The target was a bacterial PhnB-like domain-containing protein.

Target sequence: MSNVRTCLWYDGNGHEAAAFYVSLIPGSDVTGEMGRTQSGAPLMVNFHLAGVPYQALNGGPTFTASPAASITVTTEDQDETDRLWAALTSDGGAESRCAWCVDRFGISWQIVPKDLPRYVGGPDPEGARRATEAMMGMTKIDIAALRAAYEG

Starting minibinder: SKAFKKELGKLNPNKAVSKEEFLDLVSEFPAGVRQEAKEAGEDGPEHEEEIQQEIGESILVLEAVYFYINKKNQ

Here is the predicted structure of the unmutated complex.
């Protein structure tokens, strides 16, 4: 067991959040629960996202998550990008800008297709500038649109 | 990188930045990264993916800073 893990504070639905996240990210699982809240939900849920250890703490309404901490996922293609984005932004989640979104539990995410650097960081400086400008106008990243902007 | 620190240093956290000002400011950044790679002897085709990755990740950070600064100074 790693001696370092990230703890995320939730009002009372952290066990729902953990189950949701592990259902979305391959190689993820809930690894344990500890304690009980007054409602009978687990006080703390241990889980891994693609091997990275986390805890969800049902600490109550004292703290609210913010974009100051985010979970970044590098996606393989647009289909994975679309799938994660739709799931995270549904049911009370929200889009933000340039790959950022917030899930219904208030946790911030960055969903970044692996090919984004091919266009924003590509060797044609005018193409890269056009791709960067296109990205500034996006919420969910559309890799085909970045490619089209790059190619001109 | 040195290019990243240079571009980040041009942003004033107390002053809103227009979209065009930001694009002009970051348009020099990829060339700076590529020049650093050339000086280190790391600019061959076998390094192109790493260079693109560095540029892309850095531009994402600079855009996040840009949006934060503009929201803060509304």
């Amino acid at each position: 067991m790693s001696n370092v893990r990230t703890c995320l504070w939730y009002d009372g639905n952290g066990h729902e959040a953990a189950a949701f996240y592990v259902s979305l990210i391959p190689g993820s699982d809930v690894t344990g629960e500890m304690g009980r809240t007054q409602s009978g939900a687990p006080l703390m849920v241990n889980f891994h996202l693609a091997g990275v250890p986390y805890q969800a703490l049902n600490g109550g309404p004292t703290f609210t998550a913010s974009p100051a901490a985010s979970i970044t996922v590098t996606t393989e293609d647009q289909d994975e990008t679309d799938r994660l984005w739709a799931a995270l932004t549904s049911d009370g989640g929200a889009e933000s800008r340039c790959a950022w979104c917030v899930d219904r539990f208030g946790i911030s995410w960055q969903i970044v297709p692996k090919d984004l650097p091919r266009y924003v960081g590509g060797p044609d400086p005018e193409g890269a500038r056009r791709a960067t400008e296109a990205m500034m106008g996006m919420t969910k990243i559309d890799i085909a649109a970045l490619r089209a902007a790059y190619e001109g | 990188s040195k290019a990243f620190k240079k571009e980040l240093g041009k942003l004033n956290p107390n002053k809103a930045v227009s979209k065009e000002e930001f694009l002009d400011l970051v348009s020099e950044f990829p060339a700076g990264v590529r020049q650093e790679a050339k000086e280190a002897g790391e600019d061959g085709p076998e390094h192109e993916e790493e260079i693109q990755q560095e540029i892309g990740e850095s531009i994402l950070v600079l855009e996040a800073v840009y949006f934060y600064i503009n929201k803060k100074n509304q």

All structures, and all verdicts on whether binding rose, fell or held, were computed rather than measured.

In round 1, the S27W+I55A change was predicted to hurt binding badly, so the starting design remained the reference. Binder S27 in helix 2 had grazed target R129, and I55 in helix 3 had rested on target G121. The variant could not be placed reliably, leaving it unclear whether added bulk or lost packing was responsible.

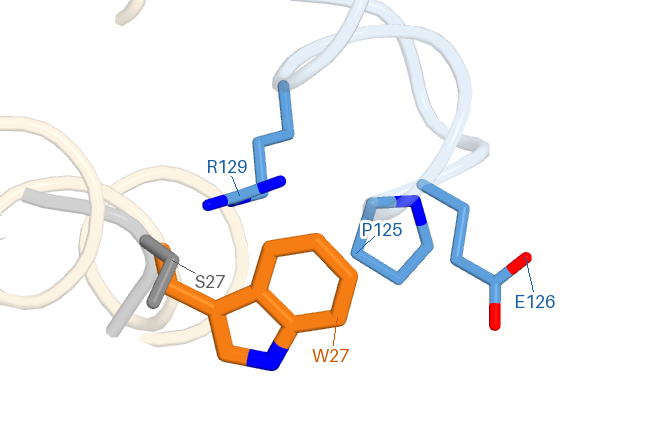
S27W near target P125, E126 and R129, with the old side chain gray, the new one orange and target residues blue. Throughout, dashed lines are the polar contacts of just the one model drawn; the discussion ignores those that don't recur across predictions.

With E63K+F67L in round 2, the binder ranked far below the reference in predicted binding. Binder E63 had lain against target M136, and F67 against target R97 and C98. No dependable pose emerged, though a lysine near target R97 may have been repelled.

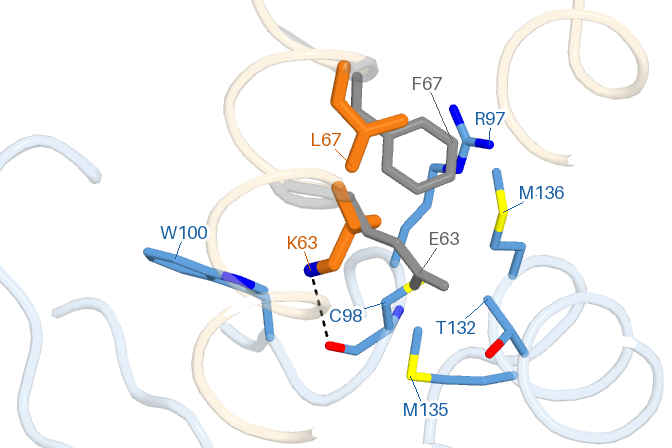
E63K+F67L with target R97, C98, M135 and M136.

R34H, placed in the reference in round 3, shifted modelled binding sharply downward. The helix 2 arginine had hydrogen-bonded to the backbone of target G121 and leaned on target P123, whereas histidine, probably too short, held no stable contact. Binder F67 also lost target C98, and a new salt bridge from binder E63 to target R97 did not compensate.

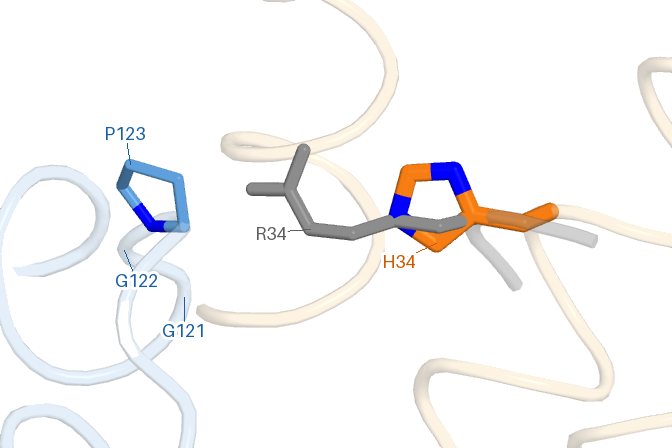
R34H beside target G121, G122 and P123.

The computed effect of F22D in round 4 was a large drop in target engagement. Binder F22 had packed against target M136, and the variant had no trustworthy pose. A small, charged aspartate was presumably a poor partner for that hydrophobic methionine.

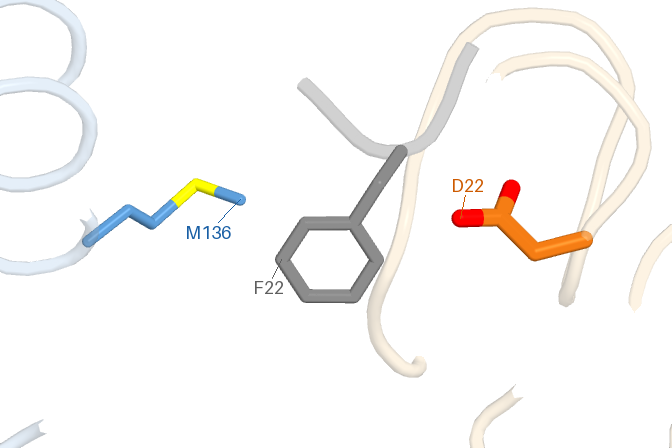
F22D near target M136, with the variant laid onto the earlier design's pose.

In round 5, the binder with S27D+L60M+E63M was predicted to outbind the reference, and replaced it. D27 turned a glancing contact with target R129 into a salt bridge. M60 kept target M135 but gave up the leucine's contacts with target V112 and L116. M63 reached target C98 and M135 as well as M136, plausibly suiting this sulfur-rich, nonpolar patch better than glutamate had. The round did not separate the three contributions.

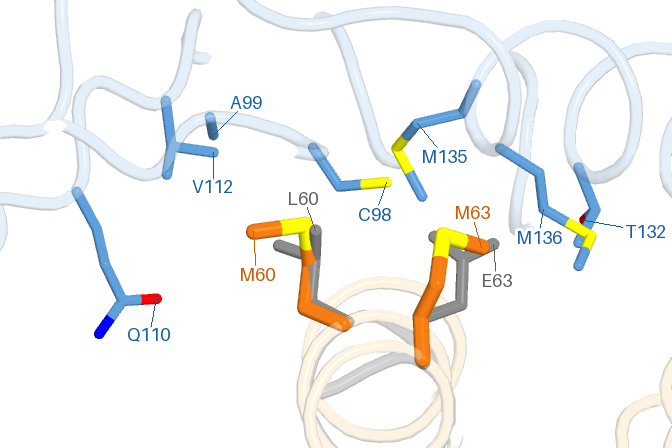
L60M+E63M with target C98, V112, M135 and M136.

When K19D+R34T+Q53S was made in round 6, predicted binding went far down. D19 still touched target M136 but lost the lysine's salt bridge to target E133, and T34 lost the hold on target G121 and P123. S53 skimmed target P117 just as glutamine had, so the first two substitutions were the likelier causes.

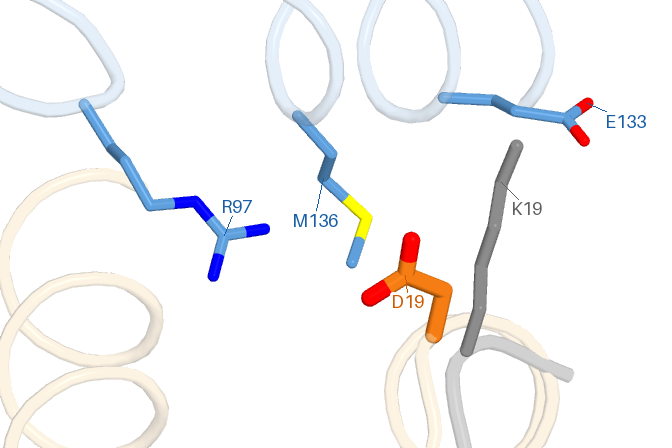
K19D with target R97, E133 and M136.

The V33I+G56A change in round 7 helped predicted binding and was carried forward. Binder position 33 had no lasting target contact with either side chain. G56 had only brushed target P117 and V120, while A56 settled against P117. The added methyl may have filled a gap or steadied helix 3, though an indirect contribution from I33 remained possible. Binder E20 also lost both a salt bridge to target R129 and a like-charge approach to target E133.

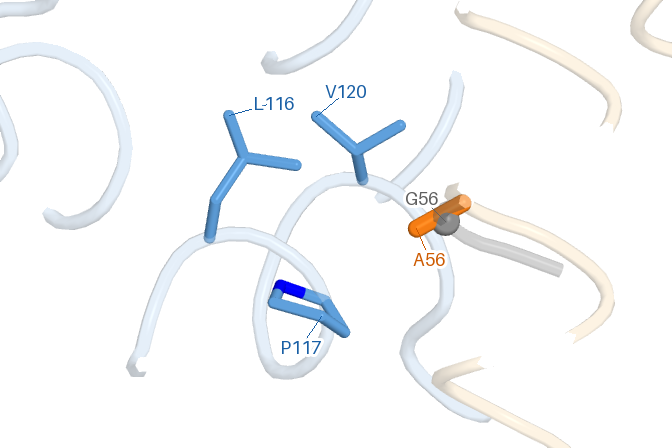
G56A beside target L116, P117 and V120.

With F22M+L23E+Q52W in round 8, the binder was predicted to rank far below the reference. Binder F22 and L23 had both covered target M136, L23 had also met target R129 and E133, and Q52 had sat on target P117 and G121. Glutamate near the acidic target E133 was one possible problem, but without a reliable pose no single cause could be assigned.

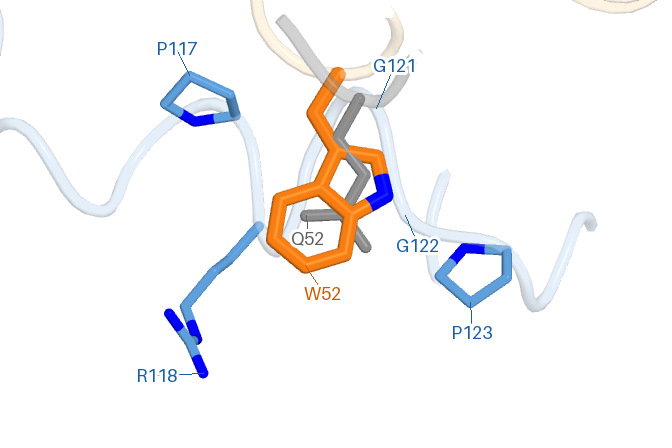
Q52W with target P117, R118 and G121.

Introduced into the reference in round 9, Q52L+Q53V shifted computed binding unfavorably. Both new side chains lay against target P117, but position 52 lost target G121, and binder R34 let go of target G121 and P123. These losses seemed to outweigh gains elsewhere, including a restored salt bridge from binder E20 to target R129.

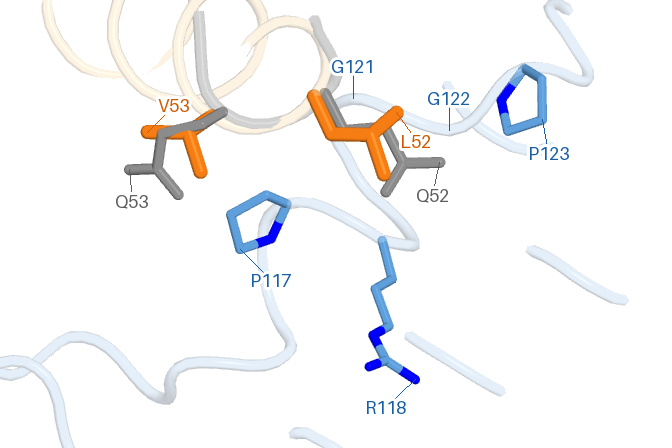
Q52L+Q53V with target P117, G121 and P123.

The modelled effect of E48D+A64L in round 10 was reduced engagement. D48 lost a faint contact with target P123, while L64 met target W100 as alanine had. Binder M60 moved from target V112 to M135, hinting that the larger leucine rearranged nearby packing, but the contacts gave no clear explanation.

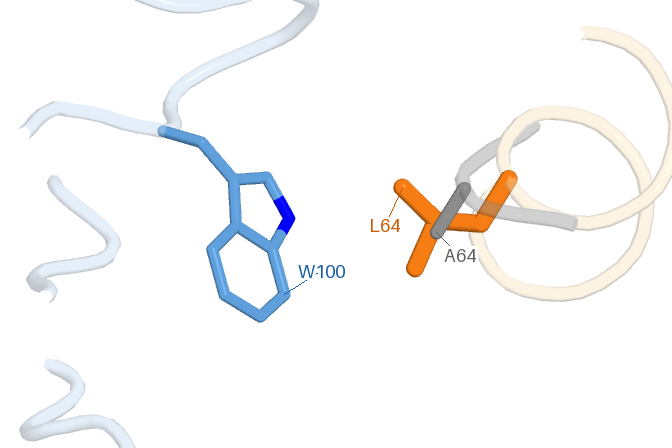
A64L beside target W100.

In round 11, the binder with M63Y was predicted to underperform the reference. Tyrosine kept target C98 and M136 and added R97, but lost the methionine's contacts with target T132 and M135. Binder K19 also came away from target M136, and binder F67 from target C98. A rigid ring probably followed this surface less well than a flexible chain.

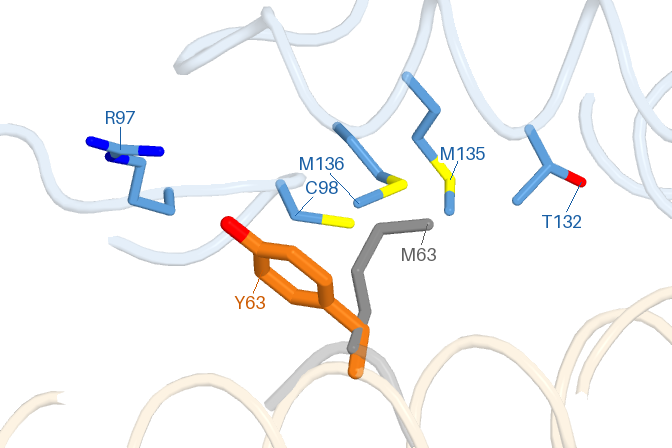
M63Y with target R97, C98, T132, M135 and M136.

When P30R was made in round 12, predicted binding went up, and the variant became the reference. The helix 2 proline had made no consistent target contact. Arginine hydrogen-bonded to target T132 and the backbone of target V120, and lay along target A128. Its reach and hydrogen-bond donors likely explained the gain, although removing proline may also have altered the helix. Among other shifts, binder L23 gained target T132 but lost its backbone hydrogen bond to target R129, with which binder E20 again formed a salt bridge.

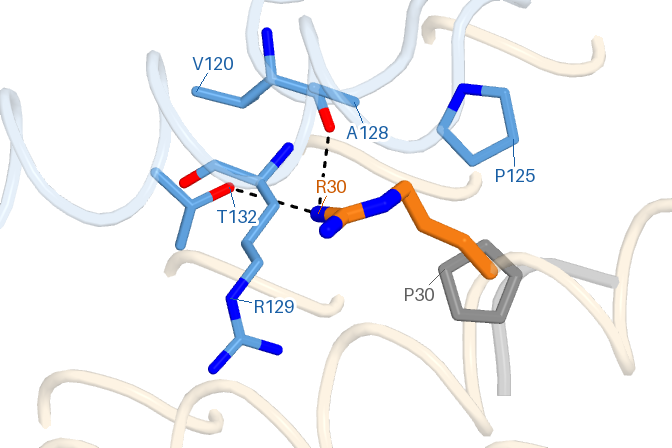
P30R with target V120, A128 and T132.

The F67W change in round 13 was neutral for predicted binding and was not kept. Tryptophan retained target R97 and C98 but lost target M136, so the larger ring apparently found nothing extra to grip.

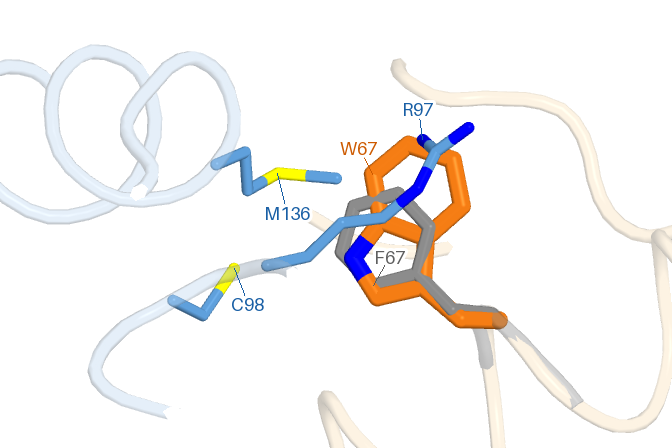
F67W with target R97, C98 and M136.

With Y66R in round 14, the binder ranked alongside the reference in computed binding, and Y66 stayed. Both side chains packed against target M136, suggesting that arginine's aliphatic stem could stand in for the ring. Binder M60 gained target V112, while binder F67 lost target C98 and M136.

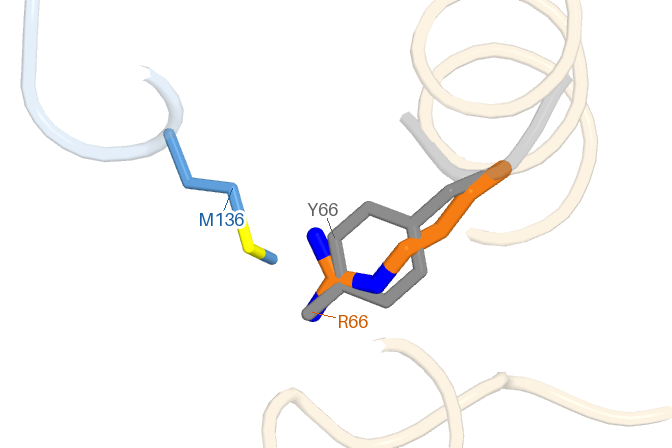
Y66R beside target M136.

R34H+A56M, placed in the reference in round 15, left modelled binding where it was and was not adopted. Histidine again lost target G121 and P123, while M56 spread beyond the alanine's contact with target P117 to V112, L116 and V120. Given the heavy cost of R34H in round 3, the wider packing may have offset the loss, or binder R30 may have made R34 less necessary.

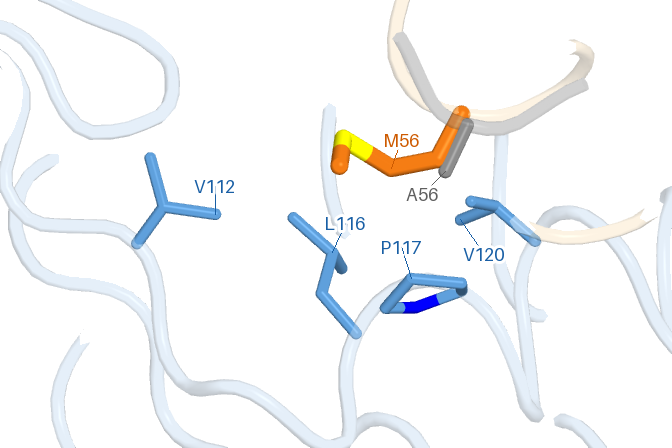
A56M with target V112, L116, P117 and V120.

The predicted effect of R30Y+R34D+I55L in round 16 was much weaker engagement. Y30 hydrogen-bonded to the backbone of target G122 and touched target P125 and A128, but the arginine's bonds to target V120 and T132 were gone. D34 made no stable contact, and L55 stayed on target G121. Losing both arginines at once was the likeliest cause.

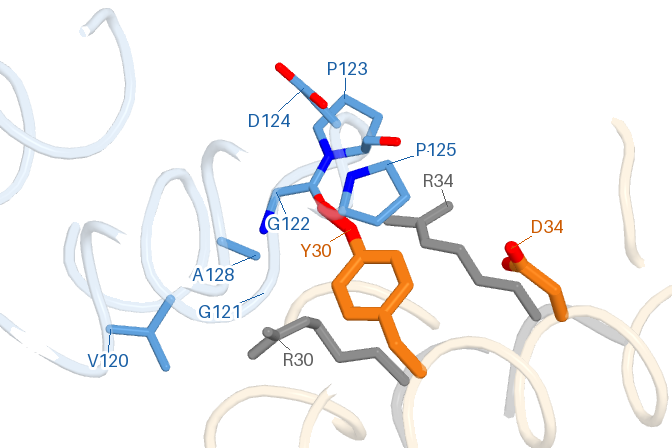
R30Y+R34D with target V120, G121, G122, P123, P125 and A128.

In round 17, the binder with D27S was predicted to match the reference, which kept D27. Serine replaced the salt bridge to target R129 with a hydrogen bond. The charge thus seemed dispensable in this background, perhaps because binder E20 and D24 already paired with that arginine.

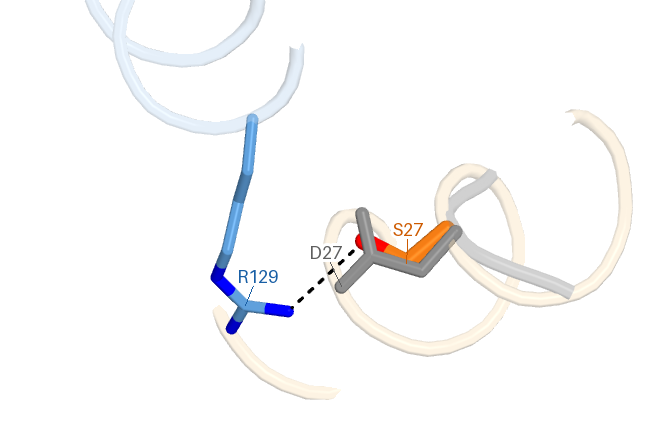
D27S beside target R129.

When F67R was made in round 18, computed binding stayed put, as did the reference. Arginine still lay against target R97 but lost target C98 and M136. Together with F67W, this suggested that those two contacts added little from this position.

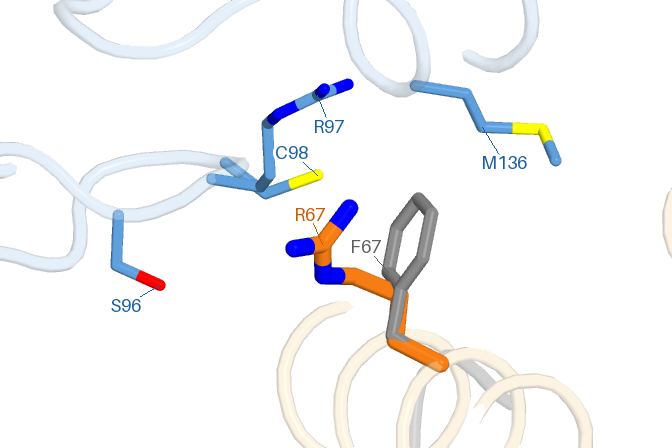
F67R with target S96, R97, C98 and M136.

The E48Y change in round 19 was predicted to be neutral for binding and was not retained. Glutamate had only grazed target G121 and P123, and tyrosine found no steady partner, so there was probably little to lose. Binder R34 traded its packing against target P123 for a hydrogen bond to the backbone of target G122.

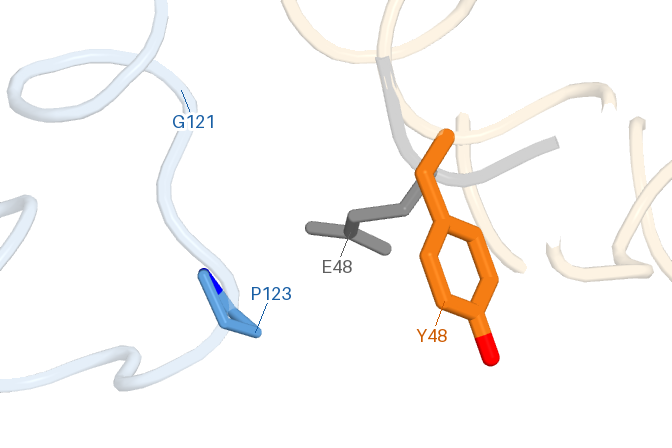
E48Y near target G121 and P123.

The best design was the reference set in round 12. It carried S27D+P30R+V33I+G56A+L60M+E63M, had a confidently modelled interface, and was predicted to bind far better than the start.

Final sequence: SKAFKKELGKLNPNKAVSKEEFLDLVDEFRAGIRQEAKEAGEDGPEHEEEIQQEIAESIMVLMAVYFYINKKNQ

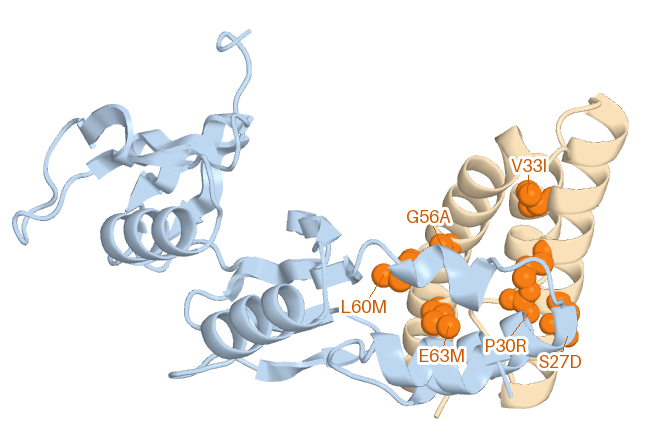
The final complex, with the target pale blue, the binder pale orange and side chains that differ from the start as orange spheres.

The predictions favored a binder whose helices 2 and 3 surrounded target M135 and M136 with hydrophobic side chains: F22, L23, M60 and a flexible M63. They also favored long hydrogen-bond donors, R30 and R34, reaching the backbone of target V120 and G121. Binder Q52, I55, A56 and I59 covered the target stretch from P117 to G121, with room for methionine at 56. Complementary charges completed the interface, with binder K19 facing target E133 and binder E20, D24 and D27 facing target R129. Serine served equally well at binder position 27, and positions 66 and 67 each accepted arginine.

The clearest things to avoid in the binder, judged by single substitutions, were aspartate at 22, tyrosine at 63 and shortening R34 without support elsewhere. The predictions also disfavored acids at 19 or 23, tryptophan at 27, tyrosine at 30, hydrophobic replacements for Q52, lysine at 63 and leucine at 64, although these were only seen alongside other substitutions.